# Mutating an antibody Fv against a bacterial PIN-family protein

The target is a putative PIN-family toxin from a bacterial toxin-antitoxin system.

Target sequence: MGKKIAPQSVVIDTNVLVSCFLFGGRLERLRELWQAKTIIPLVSRETFDELRRVLSYPKFSLSSKEIRTIIDAEILPYFEVVEIKSEIRDVCRDPHDDKFLAVAANGMASWLITGDKDLLVLQVYRQTKIITPGEFLKQIEKTQGV

Starting Fv: VH: QVQLVQSGAEVKKPGASVKVSCKASGYTFTGGSMSWVRQAPGQGLEWMGVIIGSYLTFYAQKLQGRVTMTTDTSTSTAYMELRSLRSDDTAVYYCARLDFSLRHVWGQGTTVTVSS VL: DIQMTQSPSSLSASVGDRVTITCRASEDISSALSWYQQKPGKAPKLLIYAANLLETGVPSRFSGSGSGTDFTLTISSLQPEDFATYYCQQYDDLRTFGQGTKLEIK

The predicted pose of the binder on its target:
């Protein structure tokens, strides 16, 4: 598999995380990376609450036990909680996206992984590079020397 | 059109195993959830289990220990294996899944007959 | 195990009738309930999820209601193609189907 590299802290937006948990394929690779501790996904209370709420949307038809198992198996063992000490406001066109920047800034993340155009238009926020999941996975493949 | 195509009918003896396949057609299978449901002749639907995201499995209590559900995303195929077959396992076996639009699509069914 | 009990087991009705089918859970399942339709020789089809949300492509004459332990599927004006067996399924803890309700057209 891939090269062993020092762990990188990342922020992954809610829709990408939902895809990692509920849809396999290429995004399954992101789950493998945090299970291997190659990346360390960061959450705040606010982004974790959003993830829980989205997983409970009726359209996913997930039982309470299934949601709890996802949290216990994938989030609690591998994600790190970041305390938001410096709030981030009025950076994104959609204010609801500022919370991901807040996690990235307070947790000093290397990457923010998202498909959201409002975040991607920023390209970089402080030390955090903003990137699509597909492009991030290409970057990991390049460092592995394939 | 998106559809799920299951493997053909099987006749088995008690004590044997059966592995039913369920292949996605009309798009690339990327995972999601796959439920398995069976229906004995003249009877109602019985939920067997679900595999979520190609890795999380939950099985009906009465089948725990006898059933295994897996996926192979490279071939867009889900599998259900039922071991230690008994005559009351005779049924039509269905796969059903959420596709990328989160709607259920059902396979056509696979008849498994368990007899001496 | 959460038991699901449907009522009635069967019923006959005429085209144009309003039909109701009920489903009772042995314990509180909130709104984690789906309704399925199955025609003879065919795979089941999802009609309603989350107790009252209509699946895409399902005619608006179908509706669901209820929460907790008591749930109802309603067909407001029965059509000839609605002849089928109907199943509820809870998905609050694992999943369990009701025993089914066979709807026959007079």

Residues are numbered sequentially along each chain. Every structure and binding outcome here is an in silico prediction, not a measurement.

In the starting design, heavy-chain CDR-H2 rests on the target's Leu22, Arg31 and the helix running from Lys65 to Glu74. CDR-H3 covers target Lys59 and Phe60. Light-chain Tyr49, Ala50 and Leu53 gather around target Pro58, while light-chain Arg95 hydrogen-bonds to the target's Ser61 backbone and forms a salt bridge with its Glu66.

Each mutant is built from and compared with the template, the best design so far.

## 1. Heavy-chain position 100

Mutating Phe100 to Glu in CDR-H3 is predicted to strengthen binding. The old ring only grazes target Phe23, whereas glutamate packs against it, presumably through its methylene groups. Heavy-chain Leu98 also reaches Phe23, and heavy-chain Ser33 gains a backbone hydrogen bond with target Leu22. This mutant becomes the template.

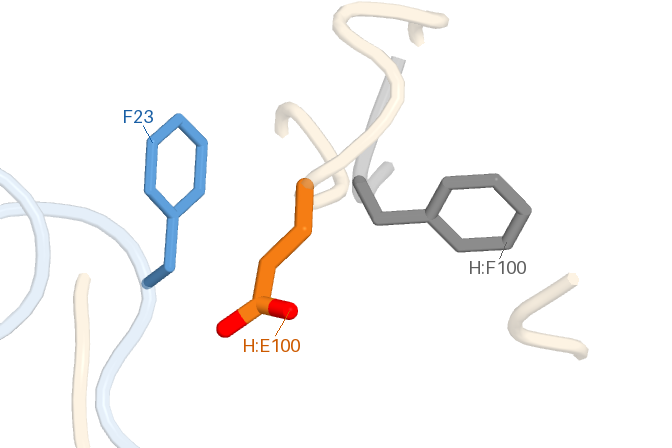
Heavy-chain Phe100 to Glu beside target Phe23, with the old side chain gray, the new one orange and the target blue. Here and below, any dashes link polar atoms that lie close in one sampled model; the discussion ignores those that don't recur across predictions.

## 2. Heavy-chain position 33

Ser33 to Gly, in CDR-H1, underperforms in silico. The backbone bond with target Leu22 survives, but heavy-chain Glu100 stops packing on target Phe23. Removing the side chain may loosen this corner of the interface. Serine stays.

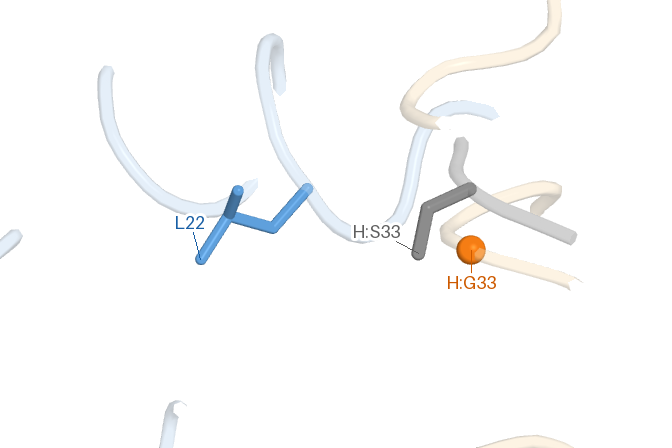
Heavy-chain Ser33 to Gly, with target Leu22.

## 3. Heavy-chain positions 30, 50 and 98

With Thr30 to Leu (CDR-H1), Val50 to Lys (CDR-H2) and Leu98 to Val (CDR-H3), the modelled interaction gets much weaker. No reliable pose emerges. In the template, Thr30 hydrogen-bonds to target Gly25, Val50 grazes target Glu66, and Leu98 packs on target Phe23 and Phe60. A shorter valine might miss those rings, but blame cannot be assigned. All three are dropped.

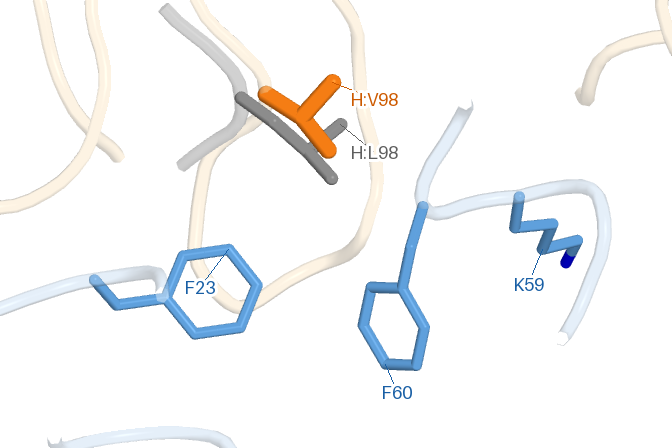
Heavy-chain Leu98 to Val, with target Phe23, Lys59 and Phe60.

## 4. Heavy-chain positions 32 and 102, light-chain position 94

Combining heavy-chain Gly32 to Trp (CDR-H1), heavy-chain Leu102 to Asp (CDR-H3) and light-chain Leu94 to Trp (CDR-L3) is predicted to weaken binding greatly, leaving the pose uncertain. Tryptophan may crowd target residues 22 to 24, and aspartate is a poor match for target Phe60, which leucine covers. Leu94 has no stable contact to lose. The template stands.

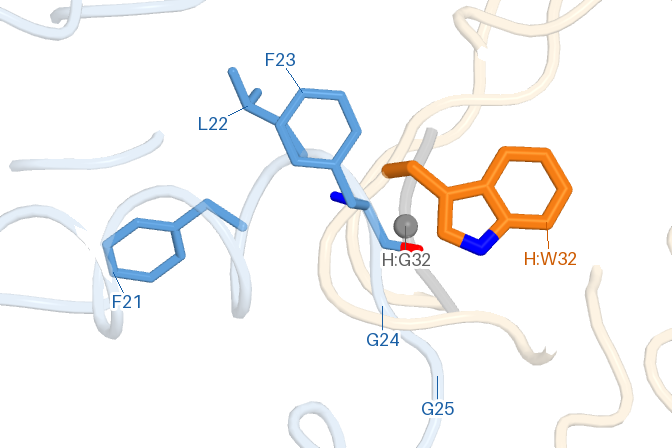
Heavy-chain Gly32 to Trp overlaid on the earlier pose, with target Phe21 through Gly25.

## 5. Heavy-chain position 33

Ser33 to Ile outperforms the template by a wide margin in silico. Serine offers a backbone bond to target Leu22; isoleucine packs on target Phe60 and Leu62, and neighboring heavy-chain Gly32 takes over that bond. Burying a branched hydrocarbon against this hydrophobic patch probably explains the gain. Ile33 is carried forward.

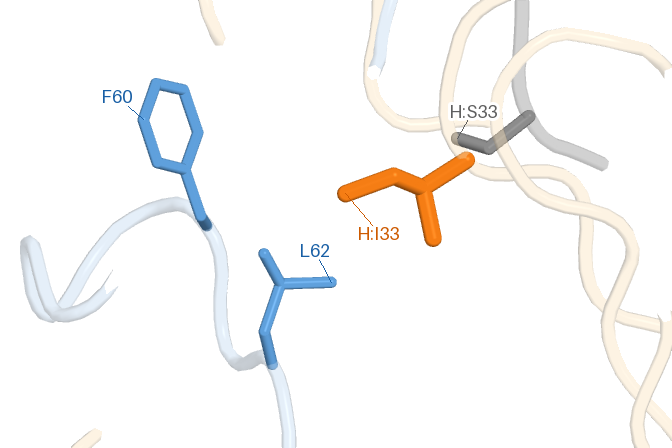
Heavy-chain Ser33 to Ile, with the old binder overlaid on the new pose, beside target Phe60 and Leu62.

## 6. Heavy-chain position 58

The modelled interaction weakens with Phe58 to Thr in CDR-H2. The ring lies across target Lys65, Glu66 and Thr69, while threonine only brushes Glu66. It seems too small to cover this helix face, and phenylalanine stays.

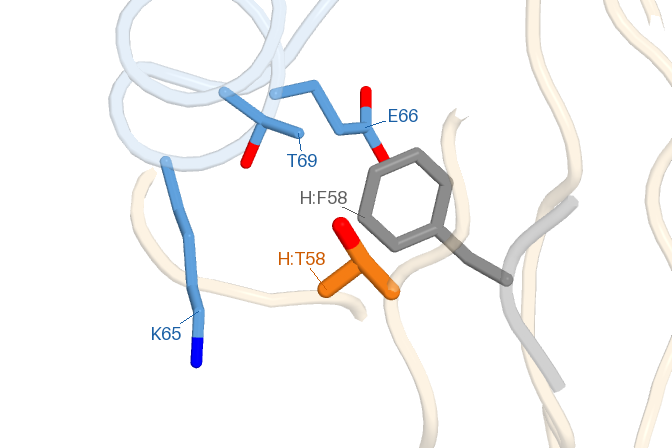
Heavy-chain Phe58 to Thr, with target Lys65, Glu66 and Thr69.

## 7. Heavy-chain positions 33, 99 and 102

Ile33 to Val, joined by Asp99 to Glu and Leu102 to Tyr in CDR-H3, underperforms badly in silico. Valine loses the packing on target Phe60 and Leu62, and Glu99, like aspartate, only skims target Phe23. Tyrosine reaches Phe23 but gives up leucine's contact with target Tyr57 and backbone bond to target Lys59. Light-chain Glu55 also loses its salt bridge to Lys59. Several losses could contribute, and none of the mutations is kept.

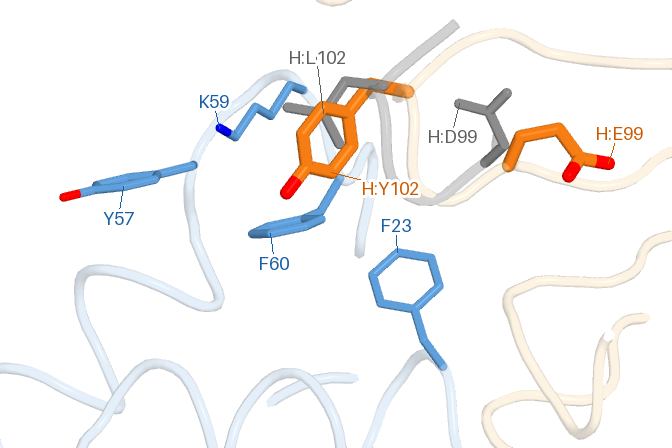
Heavy-chain Leu102 to Tyr and Asp99 to Glu, with target Phe23, Tyr57, Lys59 and Phe60.

## 8. Heavy-chain position 32, light-chain positions 49 and 91

Predicted binding weakens sharply with heavy-chain Gly32 to Arg, light-chain Tyr49 to Ile (framework) and light-chain Tyr91 to Ile (CDR-L3). The model cannot place this mutant reliably. Arginine adds bulk where the backbone meets target Leu22, and the isoleucines replace rings resting on target Pro58, Lys59 and Ser61. Either could matter. The template is unchanged.

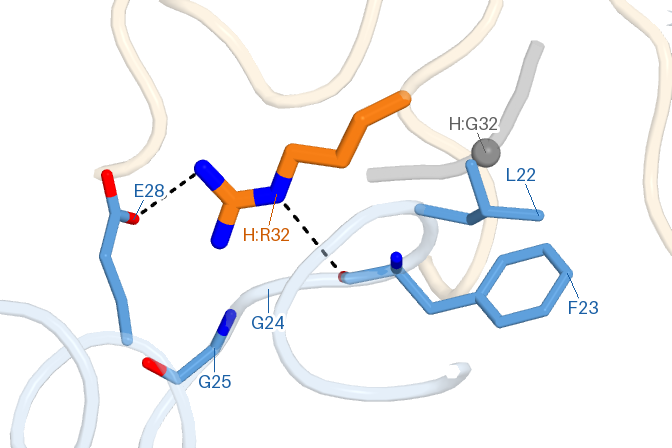
Heavy-chain Gly32 to Arg, with target Leu22 through Gly25 and Glu28.

## 9. Heavy-chain position 58

Phe58 to Tyr is predicted to weaken binding. Tyrosine keeps contact with target Glu66 and hydrogen-bonds to target Thr69, but no longer packs on Thr69 or target Lys65. Light-chain Asp93 gains a salt bridge to Lys65, while heavy-chain Thr30 loses a bond to target Phe23. The new polar contacts apparently do not repay the losses, so Phe58 remains.

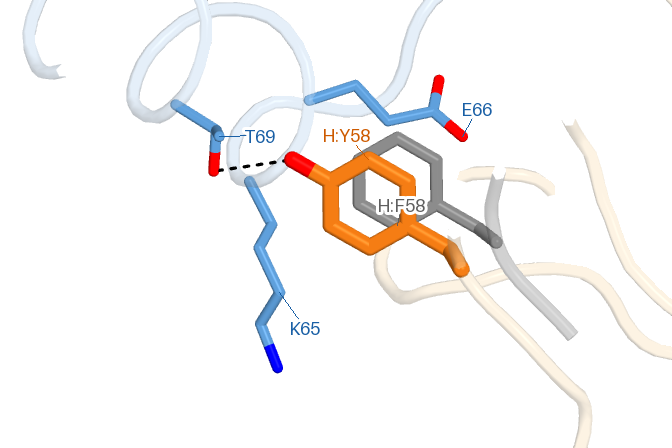
Heavy-chain Phe58 to Tyr, with target Lys65, Glu66 and Thr69.

## 10. Heavy-chain position 102

Leu102 to Pro underperforms in silico. Proline still packs on target Lys59 but loses the backbone bond to it, along with target Tyr57 and Phe60. Heavy-chain Ile33 also leaves Phe60, and the light-chain Glu55 salt bridge breaks. The rigid ring may distort CDR-H3. Leucine is retained.

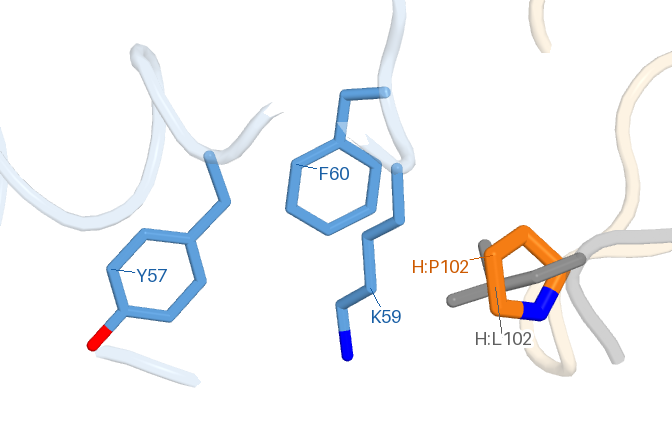
Heavy-chain Leu102 to Pro, with target Tyr57, Lys59 and Phe60.

## 11. Heavy-chain position 32

With Gly32 to Gln, the modelled interaction gets weaker. The backbone bond shifts from target Leu22 to Phe23, and heavy-chain Ile33 loses its packing on target Phe60 and Leu62. A side chain here may displace the loop, which would also fit the tryptophan and arginine mutants. Glycine stays.

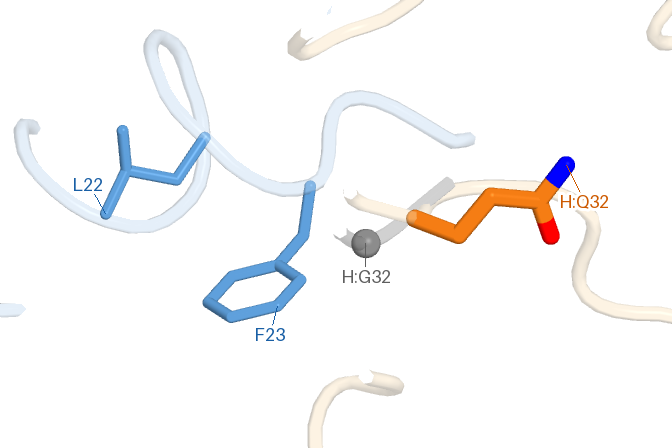
Heavy-chain Gly32 to Gln, with target Leu22 and Phe23.

## 12. Heavy-chain position 104, light-chain positions 92 and 95

Heavy-chain His104 to Glu (CDR-H3), with light-chain Asp92 to Ser and Arg95 to Lys (CDR-L3), is predicted to weaken binding substantially. Glu104 loses histidine's faint contact with target Lys59, while Ser92 gains a backbone bond with target Ser64. Lys95 keeps the bond to target Ser61 but not the salt bridge to target Glu66; arginine's broad guanidinium may be better at serving both. CDR-H1 contacts shift too, so the cause is not isolated. The mutant is set aside.

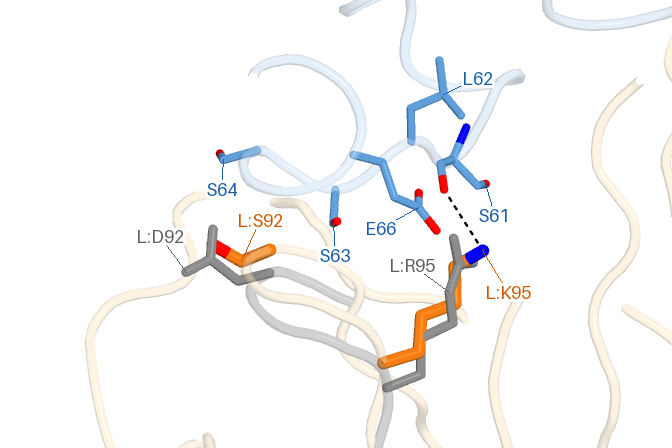
Light-chain Arg95 to Lys and Asp92 to Ser, with target Ser61 through Ser64 and Glu66.

## 13. Heavy-chain position 99, light-chain positions 49 and 93

The mutant carrying heavy-chain Asp99 to Gln, light-chain Tyr49 to Asp and light-chain Asp93 to Val (CDR-L3) strongly underperforms in silico, with no dependable pose. The original aspartates only graze target Phe23 and Lys65, respectively. Losing the tyrosine ring over target Pro58 and Lys59 is therefore a plausible, unproven cause. The template holds.

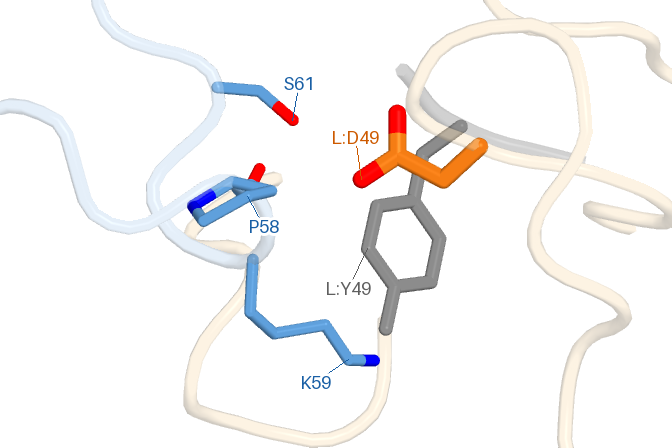
Light-chain Tyr49 to Asp overlaid on the earlier pose, with target Pro58, Lys59 and Ser61.

## 14. Heavy-chain position 55

Tyr55 to Trp, in CDR-H2, strengthens the modelled interaction. Tryptophan preserves the hydrogen bond to the target's Phe21 backbone and the packing on its Arg31, and adds target Ile70, Ala73 and Glu74. The larger indole appears to fill this site more completely. Trp55 joins the template.

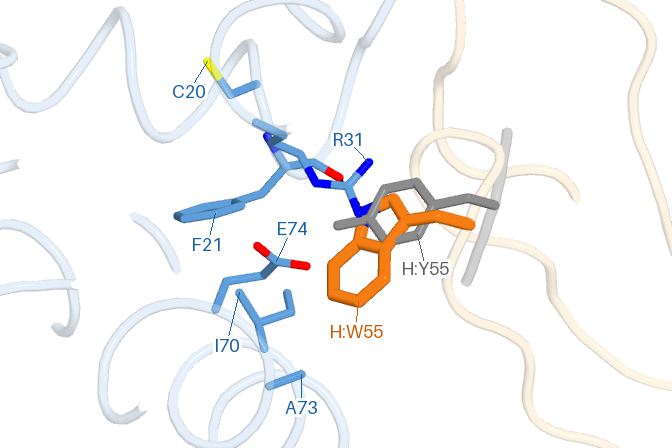
Heavy-chain Tyr55 to Trp, with target Phe21, Arg31, Ile70, Ala73 and Glu74.

## 15. Heavy-chain positions 29 and 101, light-chain position 92

Together, heavy-chain Phe29 to Ser (CDR-H1), heavy-chain Ser101 to Glu (CDR-H3) and light-chain Asp92 to His outperform the template in silico. Neither heavy-chain position holds a target contact before or after, and His92, like aspartate, just brushes target Ser63 and Ser64. Heavy-chain Glu100 gains a hydrogen bond to target Ser19, while heavy-chain Ile33 leaves target Phe60. These contacts do not clearly explain the gain. All three mutations are kept.

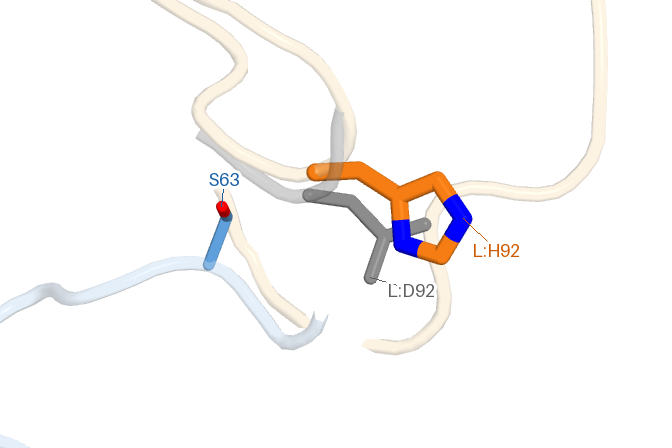
Light-chain Asp92 to His, with target Ser63.

## 16. Heavy-chain position 30

Thr30 to Asn leaves predicted binding about the same. Threonine's light contacts with target Phe23 and Gly25 disappear, and heavy-chain Gly32 gains a backbone bond with Phe23. The side chain seems to contribute little in this template, which keeps Thr30.

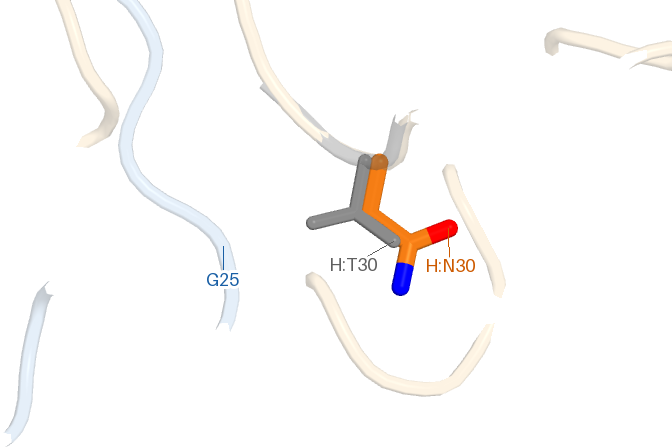
Heavy-chain Thr30 to Asn, with target Gly25.

## 17. Heavy-chain positions 31, 54 and 102

Gly31 to Ile (CDR-H1), Ser54 to Gly (CDR-H2) and Leu102 to Gly are together predicted to strengthen binding. Gly54 drops a marginal contact with target Glu28, and Gly102 gives up packing on target Lys59 and Phe60. Meanwhile, Ile31 and heavy-chain Gly32 form backbone bonds with target Phe23, heavy-chain Thr30 packs on that residue, and heavy-chain Ile33 packs on target Leu22. A closer CDR-H1 fit may outweigh the losses, though no single mutation can be credited. All three are carried forward.

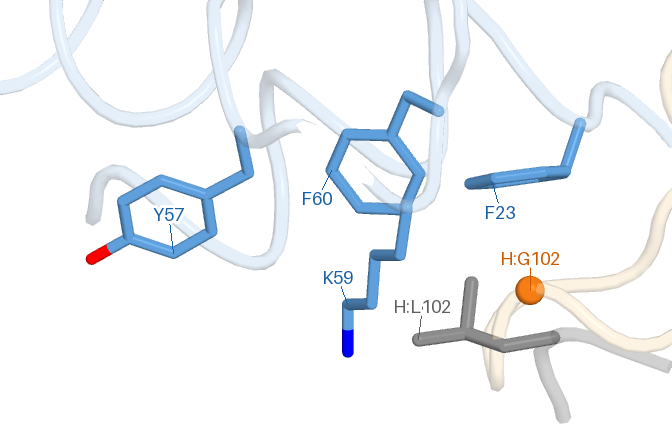
Heavy-chain Leu102 to Gly, with target Phe23, Tyr57, Lys59 and Phe60.

## The resulting design

Mutant 17 is the best overall. It far outperforms the starting design in silico, and its interface is predicted with confidence.

Final Fv: VH: QVQLVQSGAEVKKPGASVKVSCKASGYTSTIGIMSWVRQAPGQGLEWMGVIIGGWLTFYAQKLQGRVTMTTDTSTSTAYMELRSLRSDDTAVYYCARLDEEGRHVWGQGTTVTVSS VL: DIQMTQSPSSLSASVGDRVTITCRASEDISSALSWYQQKPGKAPKLLIYAANLLETGVPSRFSGSGSGTDFTLTISSLQPEDFATYYCQQYHDLRTFGQGTKLEIK

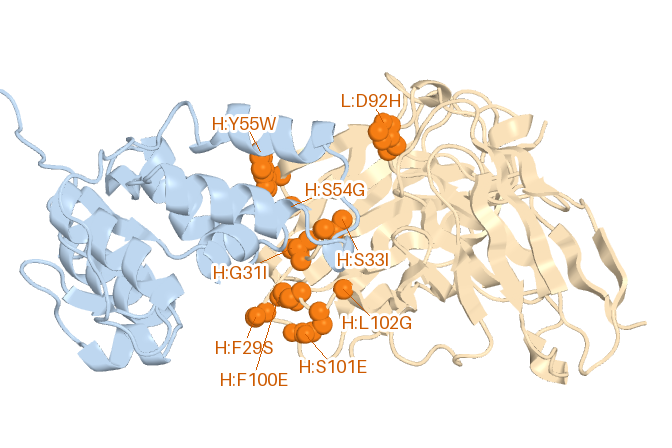
The final complex, with the target pale blue, the binder pale orange and side chains that differ from the start as orange spheres.

## What this target wants

The predictions favor a close fit around the target's Leu22 and Phe23. On the heavy chain, that means hydrophobic isoleucine at 33, glycine at 32, backbone hydrogen bonds from 31 and 32, and Leu98 and Glu100 packed against Phe23.

Along the target's Lys65 to Glu74 helix, they favor broad rings: tryptophan at heavy-chain 55 and phenylalanine at heavy-chain 58. Light-chain Tyr49 and Tyr91 cover target Pro58, Lys59 and Ser61, and light-chain Arg95 links Ser61 to Glu66. These three seem worth preserving, although each is changed only in combination.

On the heavy chain, the predictions argue against bulk at 32, small residues at 33, threonine or tyrosine at 58, and proline at 102, even though glycine is tolerated there alongside other mutations. An added hydrogen bond or salt bridge is no guarantee of stronger predicted binding when it comes at the expense of packing.